The target was cytochrome c-554(548) from Pseudomonadota.

Target sequence: AGDAAAGEDKIGTCVACHGTDGQGLAPIYPNLTGQSATYLESSIKAYRDGQRKGGNAALMTPMAQGLSDEDIADIAAYYSSQE

Starting minibinder sequence: GKSIKDLLYERLRKKGKKVSKEELHEDTFLEITLAYAWKPKNKQIGAKDIRDILIEANISIDSLKEKLKSQTGDQDKEIVEESHENLVRLILSQ

Structure prediction before any mutation:
């Protein structure tokens, strides 16, 4: 399981679209606040690994590249803990 | 019928959201739908909006499942199956 405190230090690239609390800054960015850590972890890995397709994926995949499995777990824990 | 992205645009504008059609894509709807299926408290769109969009776009629940599979790729098949089951339950509870 990820460490939410460690995740807080890793969300720098995420906040431009999803905000510090996970509320999407525009309607095209899914809200992450309080989302299942399991779903977040799987989704971010899928973006990073090129499994998602479409216009939104073109935006998100570059943001997820370079994240390790540990980074993704920590970020997922962070946003899942927001509320 | 109208395209999924056009219908999503209409629903978001009805809710007072600032959005342009050029920013919206079909996968925008699919991603919001997946997120909703896993955490229904998501306030971007709800079960009624999703149902109405599917009806107006003439998309069956089975076709939606196939679109979600295409969106998520092979490694997320279990996510898609659970999302689809949750989504069906949420829509039918309307």
């Amino acid at each position: 399981a990820g460490d939410a405190a460690a995740g807080e230090d890793k969300i720098g690239t995420c906040v431009a679209c999803h905000g510090t609390d996970g509320q999407g800054l525009a309607p095209i960015y899914p809200n992450l606040t309080g989302q299942s850590a399991t779903y977040l972890e799987s989704s971010i890995k899928a973006y990073r690994d090129g499994q998602r397709k479409g216009g939104n994926a073109a935006l998100m995949t570059p943001m997820a590249q370079g994240l390790s499995d540990e980074d993704i777990a920590d970020i997922a824990a962070y946003y899942s803990s927001q509320e | 019928g109208k395209s999924i992205k056009d219908l999503l645009y209409e629903r978001l504008r009805k809710k007072g959201k600032k959005v342009s059609k050029e920013e919206l894509h079909e996968d925008t709807f699919l991603e919001i739908t997946l997120a909703y299926a896993w955490k229904p408290k998501n306030k971007q769109i709800g079960a009624k909006d999703i149902r109405d969009i599917l009806i107006e776009a003439n998309i069956s629940i089975d076709s939606l499942k196939e679109k979600l599979k295409s969106q998520t790729g092979d490694q997320d098949k279990e996510i898609v199956e659970e999302s689809h089951e949750n989504l069906v339950r949420l829509i039918l509870s309307q």

All structures and changes in binding described here were predicted by computation, and none was measured.

The first variant introduced p.Asp27Thr and p.Trp38Phe into the binder, and predicted affinity fell sharply. Asp27 had hydrogen-bonded to the backbone of target Gly55, Asn56 and Ala57, while Trp38 had rested against target Ser36 and Tyr39. The variant could not be placed reliably, so neither substitution could be assessed alone. The starting sequence remained the working design.

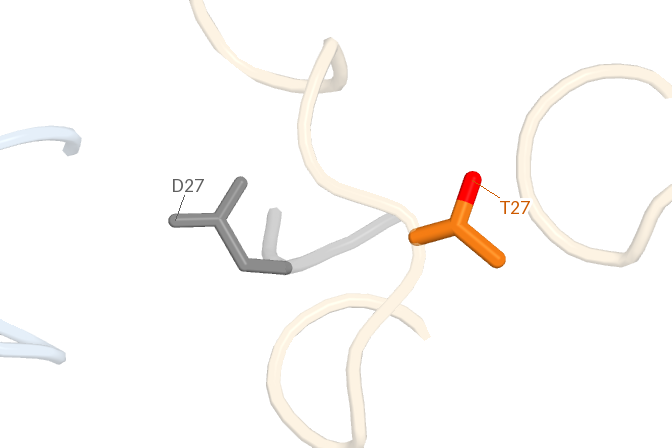
The p.Asp27Thr site, with the old binder overlaid on the new pose (old side chain gray, new orange; target residues, blue elsewhere, are too distant to appear). The close-ups each come from a single predicted structure, whose polar contacts are dashed; some don't hold up in repeat predictions, and the text doesn't count them.

With p.Lys39Asn and p.Gln71Tyr, predicted affinity was much higher. In a binder loop, Asn39 still touched target Gln35 but lacked the lysine's hydrogen bond to the target Gly34 backbone. In helix 4, where Gln71 had only grazed the target, Tyr71 lay against target Arg52 and hydrogen-bonded to target Tyr47. Binder Glu31 and Asn42 also gained hydrogen bonds to target Tyr39 and Asn31, respectively. An aromatic ring suits the flat face of an arginine, although the gain could not be assigned to either substitution. Both entered the working design.

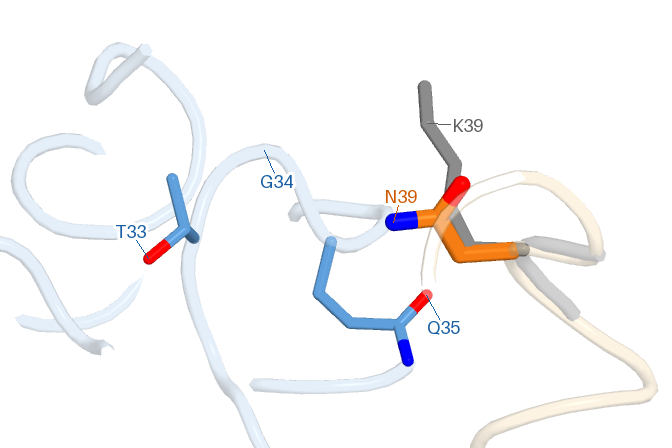
The p.Lys39Asn substitution beside target Thr33, Gly34 and Gln35.

Combining p.Ala35Asp with p.Trp38Gln in helix 2 made the modelled interface deteriorate markedly. Asp35 added a hydrogen bond to target Tyr39, but Gln38 touched only that tyrosine, whereas tryptophan had also covered target Ser36 and Thr38. Binder Asp27 lost contacts too. Reduced aromatic coverage or the cost of partly burying a carboxylate may have outweighed the new bond.

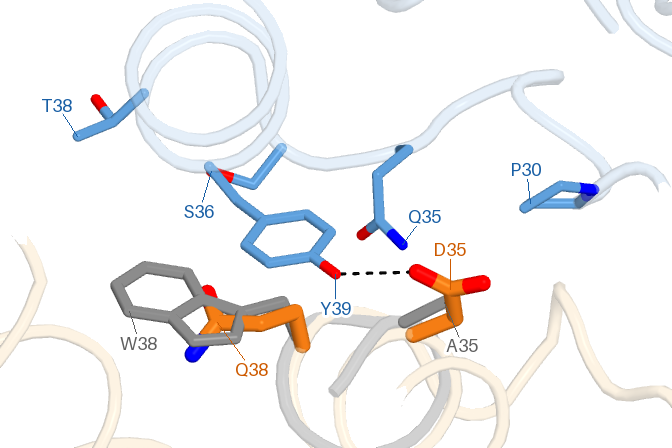
The p.Ala35Asp and p.Trp38Gln substitutions with target Pro30, Gln35, Ser36, Thr38 and Tyr39.

The pair p.Glu31Leu and p.Gln44Met gave far lower predicted affinity. Glu31, in helix 2, had formed a salt bridge with target Arg52 and hydrogen bonds with target Tyr39 and Tyr47. The loop residue Gln44 had bonded to the backbone of target Pro27, Tyr29 and Asn31. Nonpolar side chains cannot reproduce these interactions, which may explain why no dependable binding arrangement emerged.

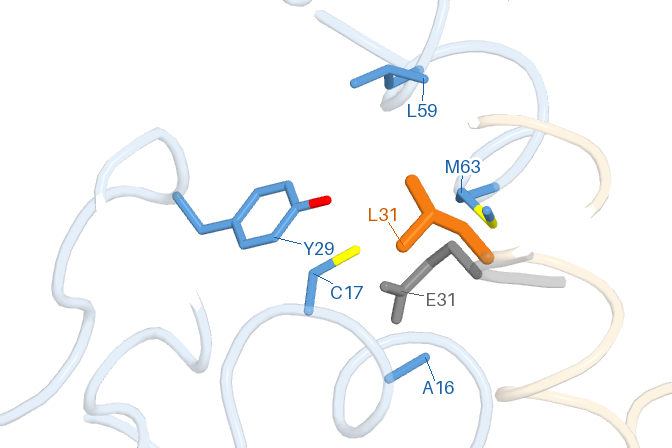
The p.Glu31Leu site, with the old binder overlaid on the new pose, near target Ala16, Cys17, Tyr29, Leu59 and Met63.

For p.Ala35Pro with p.Asp76Glu, predicted affinity fell steeply. Pro35 added contacts with target Pro30 and Tyr39. Glu76, in a loop, exchanged a hydrogen bond to target Ser42 for packing against target Ser42 and Ala46 and a salt bridge with target Arg52. However, binder Asp27 and Thr28 lost contacts, suggesting that proline, which lacks a backbone amide hydrogen, had disturbed helix 2.

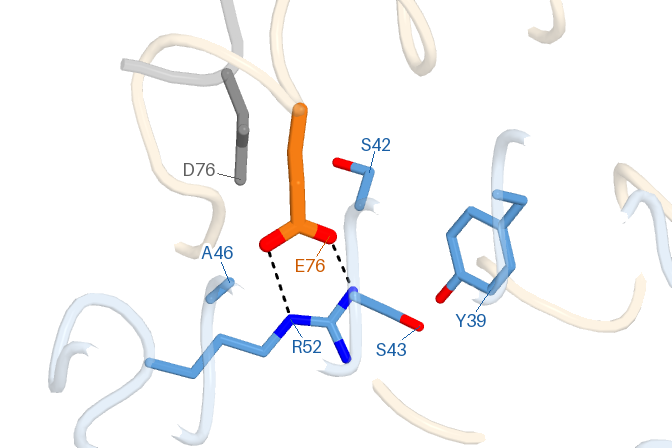
The p.Asp76Glu substitution among target Tyr39, Ser42, Ser43, Ala46 and Arg52.

On its own, p.Tyr71Asn lowered predicted affinity. The tyrosine's contacts with target Tyr47 and Arg52 gave way to a main-chain hydrogen bond with target Lys53, and binder Glu31 lost its bond to target Tyr39. New backbone bonds to target Gln51 did not compensate. Asparagine was probably too short to fill the ring's place, and Tyr71 was kept.

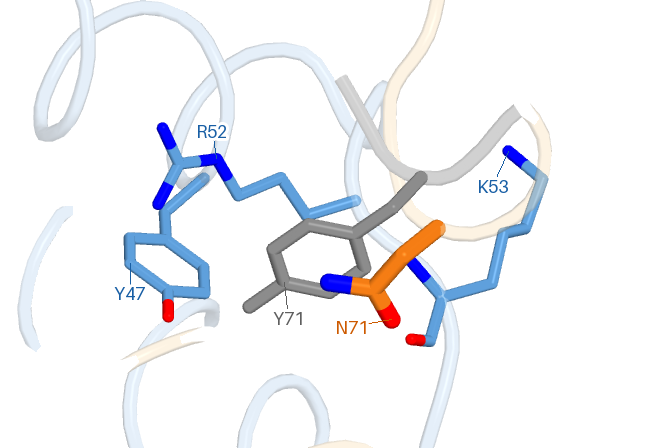
The p.Tyr71Asn substitution with target Tyr47, Arg52 and Lys53.

When p.Ile32Leu and p.Ala35Ser were made in helix 2, the modelled interface improved. Ile32 had scarcely reached target Pro27, whereas Leu32 settled against target Pro30. Ser35 preserved the backbone hydrogen bond to target Gln35 and bonded to it through the hydroxyl as well. Better nonpolar fit, the small polar group or both could have helped, and the pair was carried forward.

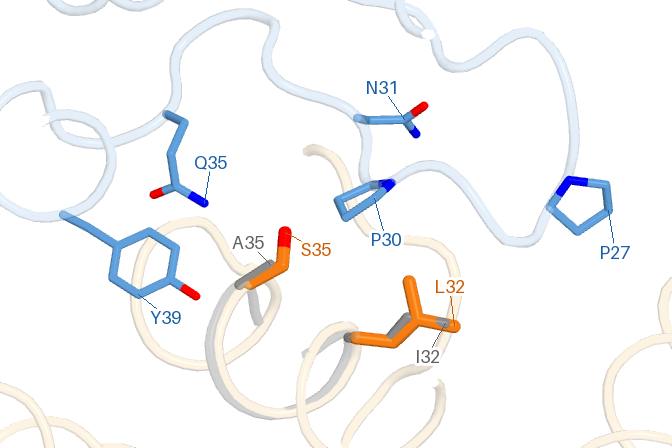
The p.Ile32Leu and p.Ala35Ser substitutions with target Pro27, Pro30, Asn31, Gln35 and Tyr39.

The p.Gln44Tyr variant had much lower predicted affinity. Glutamine had bonded to the backbone of target Tyr29 and Asn31, but tyrosine reached that of target Gly24 and Ala26 instead. Binder Leu32 also lost contact with target Pro30. The bulky ring apparently fitted this target loop less well than a flexible amide able to both donate and accept hydrogen bonds.

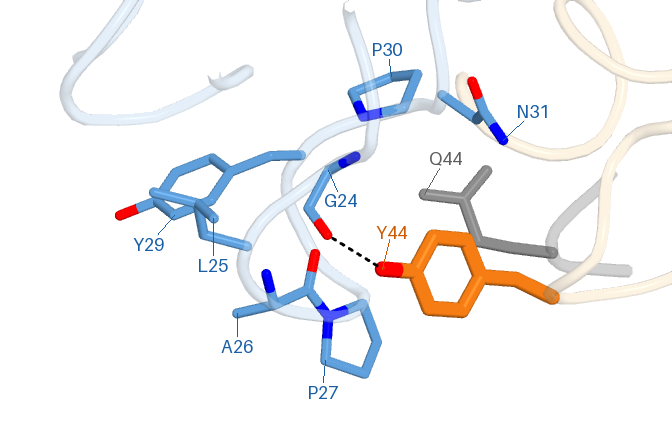
The p.Gln44Tyr substitution along the target loop, including Gly24, Ala26, Pro27, Tyr29 and Asn31.

Together, p.Glu31Phe and p.Gln44Ser caused a large fall in predicted affinity, leaving the binder's placement uncertain. Phenylalanine removed the charge that had paired with target Arg52, and serine was probably too short to span the target backbone as glutamine had. Their individual effects were not separated.

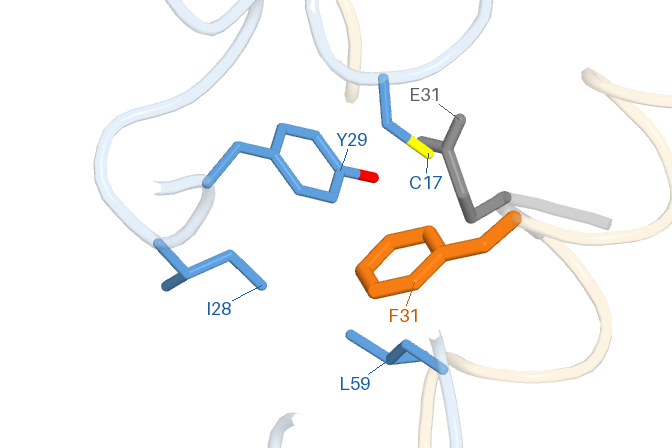
The p.Glu31Phe site, with the old binder overlaid on the new pose, near target Cys17, Ile28, Tyr29 and Leu59.

Made alone, p.Asp76Glu raised predicted affinity and joined the working design. Like the aspartate in this background, glutamate hydrogen-bonded to target Ser42 and formed a salt bridge with target Arg52. Its extra methylene group presumably allowed the added packing against target Ser42 and Ala46. This pointed to proline as the likely liability in the earlier pairing, although the background had since changed.

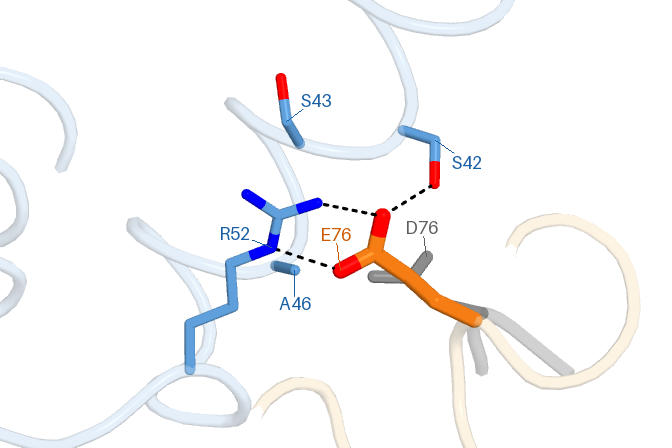
The p.Asp76Glu substitution beside target Ser42, Ser43, Ala46 and Arg52.

After p.Leu32Val, the modelled interface deteriorated severely. Leucine had reached target Pro30, but valine made no persistent contact, and binder Asn42 lost its bond to the target Thr33 backbone. Since isoleucine had also made little contact, the position seemed to need leucine's shape, branching farther from the backbone, beyond simple hydrophobicity.

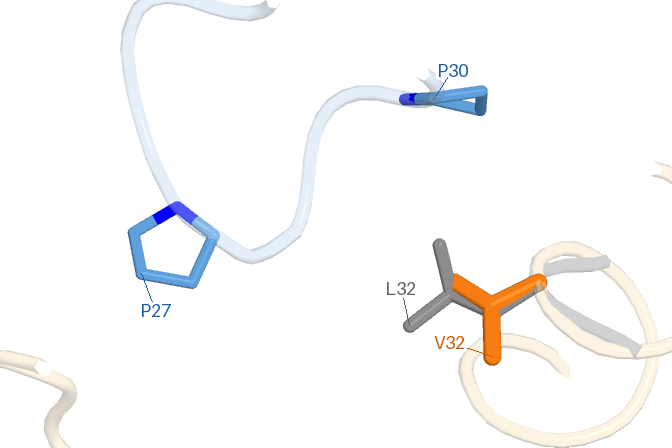
The p.Leu32Val substitution with target Pro27 and Pro30.

The loop substitution p.Lys17Arg left predicted affinity essentially unchanged. Both long, positively charged side chains lay against target Pro27, and arginine added no interaction. Lysine was retained.

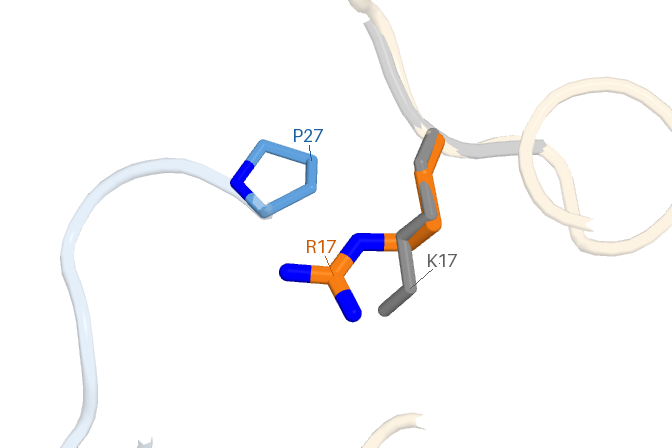
The p.Lys17Arg substitution beside target Pro27.

At the neighbouring position, p.Lys18Arg made no appreciable difference to the modelled interface and was not adopted. Either residue merely brushed target Pro27, consistent with a peripheral site.

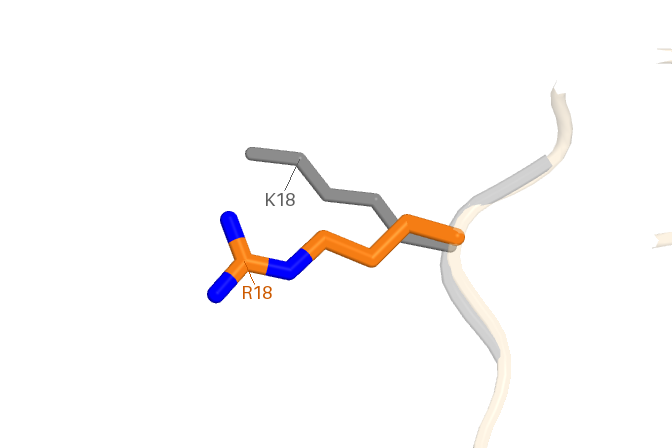
The p.Lys18Arg site, with no target residue near enough to be drawn.

A variant carrying p.His25Thr and p.Thr72Phe showed far lower predicted affinity. Thr25 lacked the loop histidine's contact with target Gly55. In helix 4, Phe72 leaned on target Arg52, which threonine had hardly touched, but binder Tyr71 and Glu76 lost their hydrogen bonds to target Tyr47 and Ser42. The new ring may have crowded an already occupied region, though losing histidine could also have mattered.

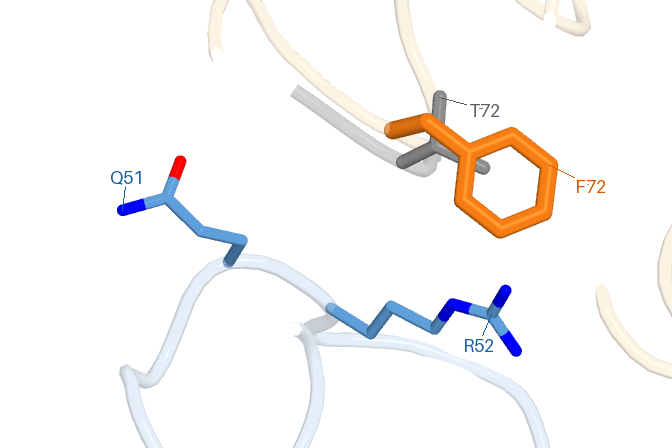
The p.Thr72Phe substitution with target Gln51 and Arg52.

With p.Glu31Pro and p.Gly73Asn, predicted affinity dropped greatly, and no reliable complex was obtained. Gly73 had sat in a loop at the fringe of target Gln51. Proline was the more plausible cause, since it removed the carboxylate linking target Tyr39, Tyr47 and Arg52 and could distort helix 2, but it was not tested alone.

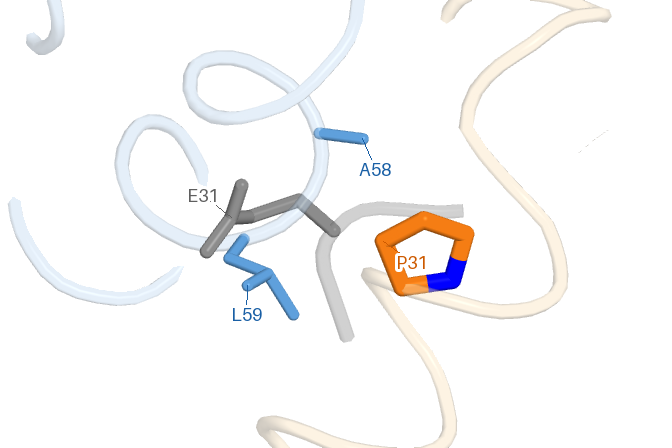
The p.Glu31Pro site, with the old binder overlaid on the new pose, near target Ala58 and Leu59.

For p.Gln75Arg, predicted affinity held about level. This loop position stayed against target Gln51 but lost its hydrogen bond to target Asp49, while binder Asn42 gained one to target Gln23. The lost bond apparently mattered little or was offset. Gln75 stayed in the working design.

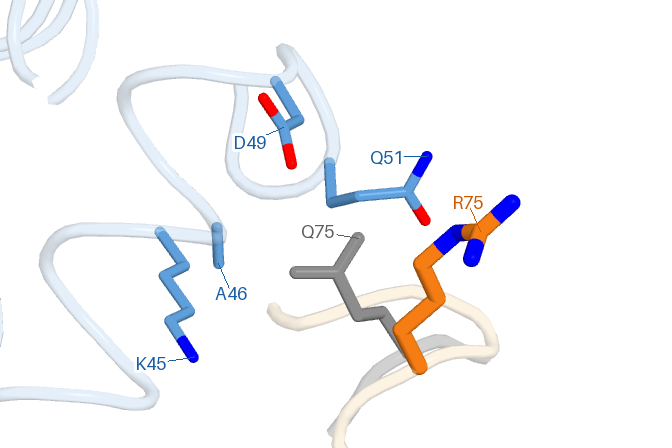
The p.Gln75Arg substitution among target Lys45, Ala46, Asp49 and Gln51.

Introducing p.Thr28Tyr and p.Trp38Ile into helix 2 made the modelled interface deteriorate substantially. Tyr28 added contact with target Gly55 but lacked threonine's hydrogen bond to target Asn56. Ile38 touched target Gln35 and Tyr39 while giving up target Ser36 and Thr38. Binder Glu31, Leu32 and Ser35 also lost interactions, suggesting that the whole helix sat less well.

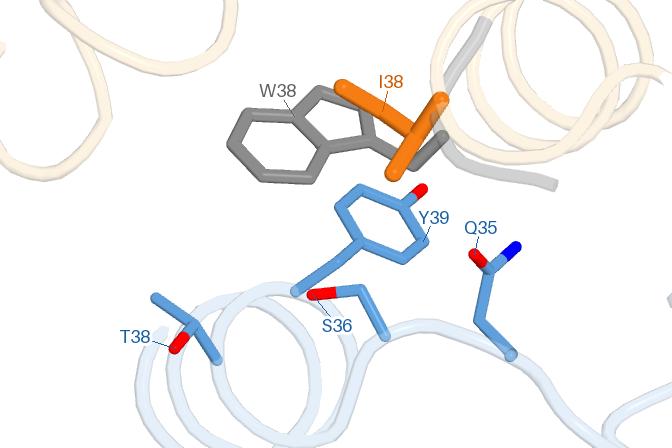
The p.Trp38Ile substitution with target Gln35, Ser36, Thr38 and Tyr39.

The combination of p.Asp27Leu and p.Ile79Tyr sharply reduced predicted affinity and yielded no trustworthy placement. Leucine could not replace the aspartate's hydrogen bonds to the backbone of target Gly55 and Asn56. Tyrosine may also have been too large for the spot where Ile79, in helix 5, had met target Tyr39 and Ser42.

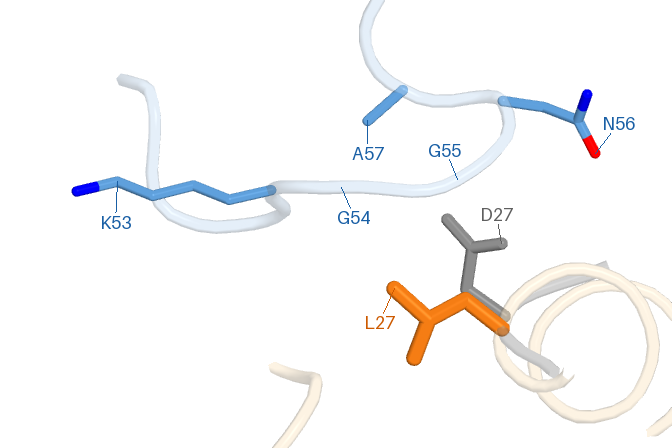
The p.Asp27Leu substitution beside target Lys53 through Ala57.

Pairing p.Gln44Glu with p.Tyr71Gln gave much lower predicted affinity. Glu44 lost glutamine's bonds to the target backbone and only skimmed target Pro27, plausibly because a carboxylate cannot donate hydrogen bonds to carbonyl groups. Gln71 traded the ring's contacts, including those with target Tyr47 and Arg52, for a main-chain bond to target Lys53. Both substitutions may have contributed.

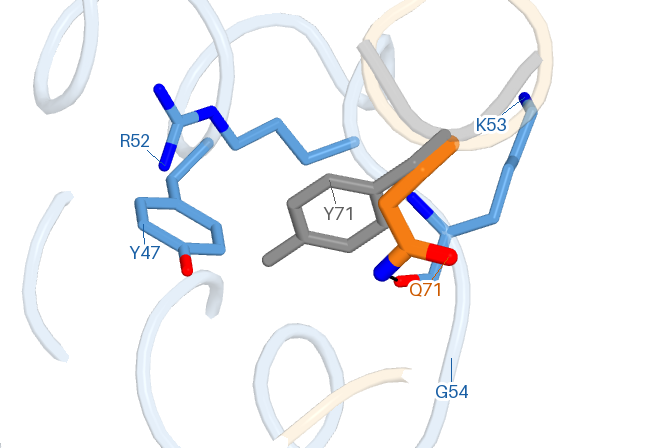
The p.Tyr71Gln substitution with target Tyr47, Arg52, Lys53 and Gly54.

The best design overall carried p.Ile32Leu, p.Ala35Ser, p.Lys39Asn, p.Gln71Tyr and p.Asp76Glu. Its interface was modelled with confidence, and its predicted affinity was far higher than that of the starting sequence.

Final sequence: GKSIKDLLYERLRKKGKKVSKEELHEDTFLELTLSYAWNPKNKQIGAKDIRDILIEANISIDSLKEKLKSYTGDQEKEIVEESHENLVRLILSQ

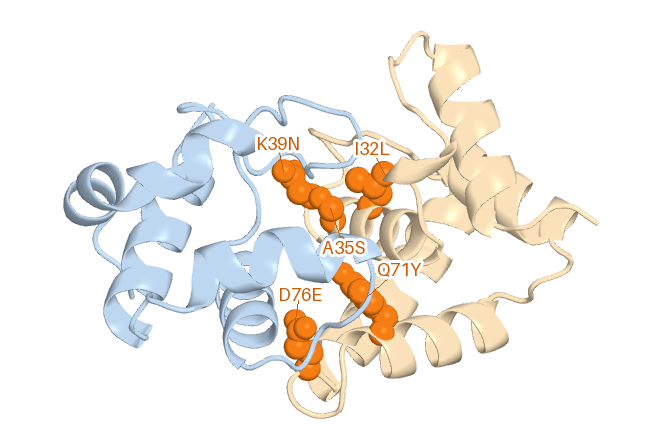
The final complex, with the target pale blue, the binder pale orange and side chains differing from the start as orange spheres.

The predictions favored a binder that surrounded target Arg52 with acidic Glu31 and Glu76 and aromatic Tyr71, which between them also hydrogen-bonded to target Tyr39, Ser42 and Tyr47. Target backbone was best met by an amide at binder position 44 and, apparently, a short carboxylate at 27. Nonpolar packing came from binder Leu32 on target Pro30 and from binder Leu34, Trp38 and Ile79 around target Tyr39, with small hydroxyl side chains at binder positions 28 and 35. Single substitutions supported the preferences at binder positions 32, 44, 71 and 76, while the others rested on paired substitutions or contacts alone. Arginine at binder positions 17, 18 or 75 offered no predicted gain. The predictions disfavored shortening Leu32 or Tyr71 and replacing Gln44, as well as variants that removed the acids at 27 or 31, shrank Trp38, put proline in helix 2 or added aromatic bulk at 28, 72 or 79.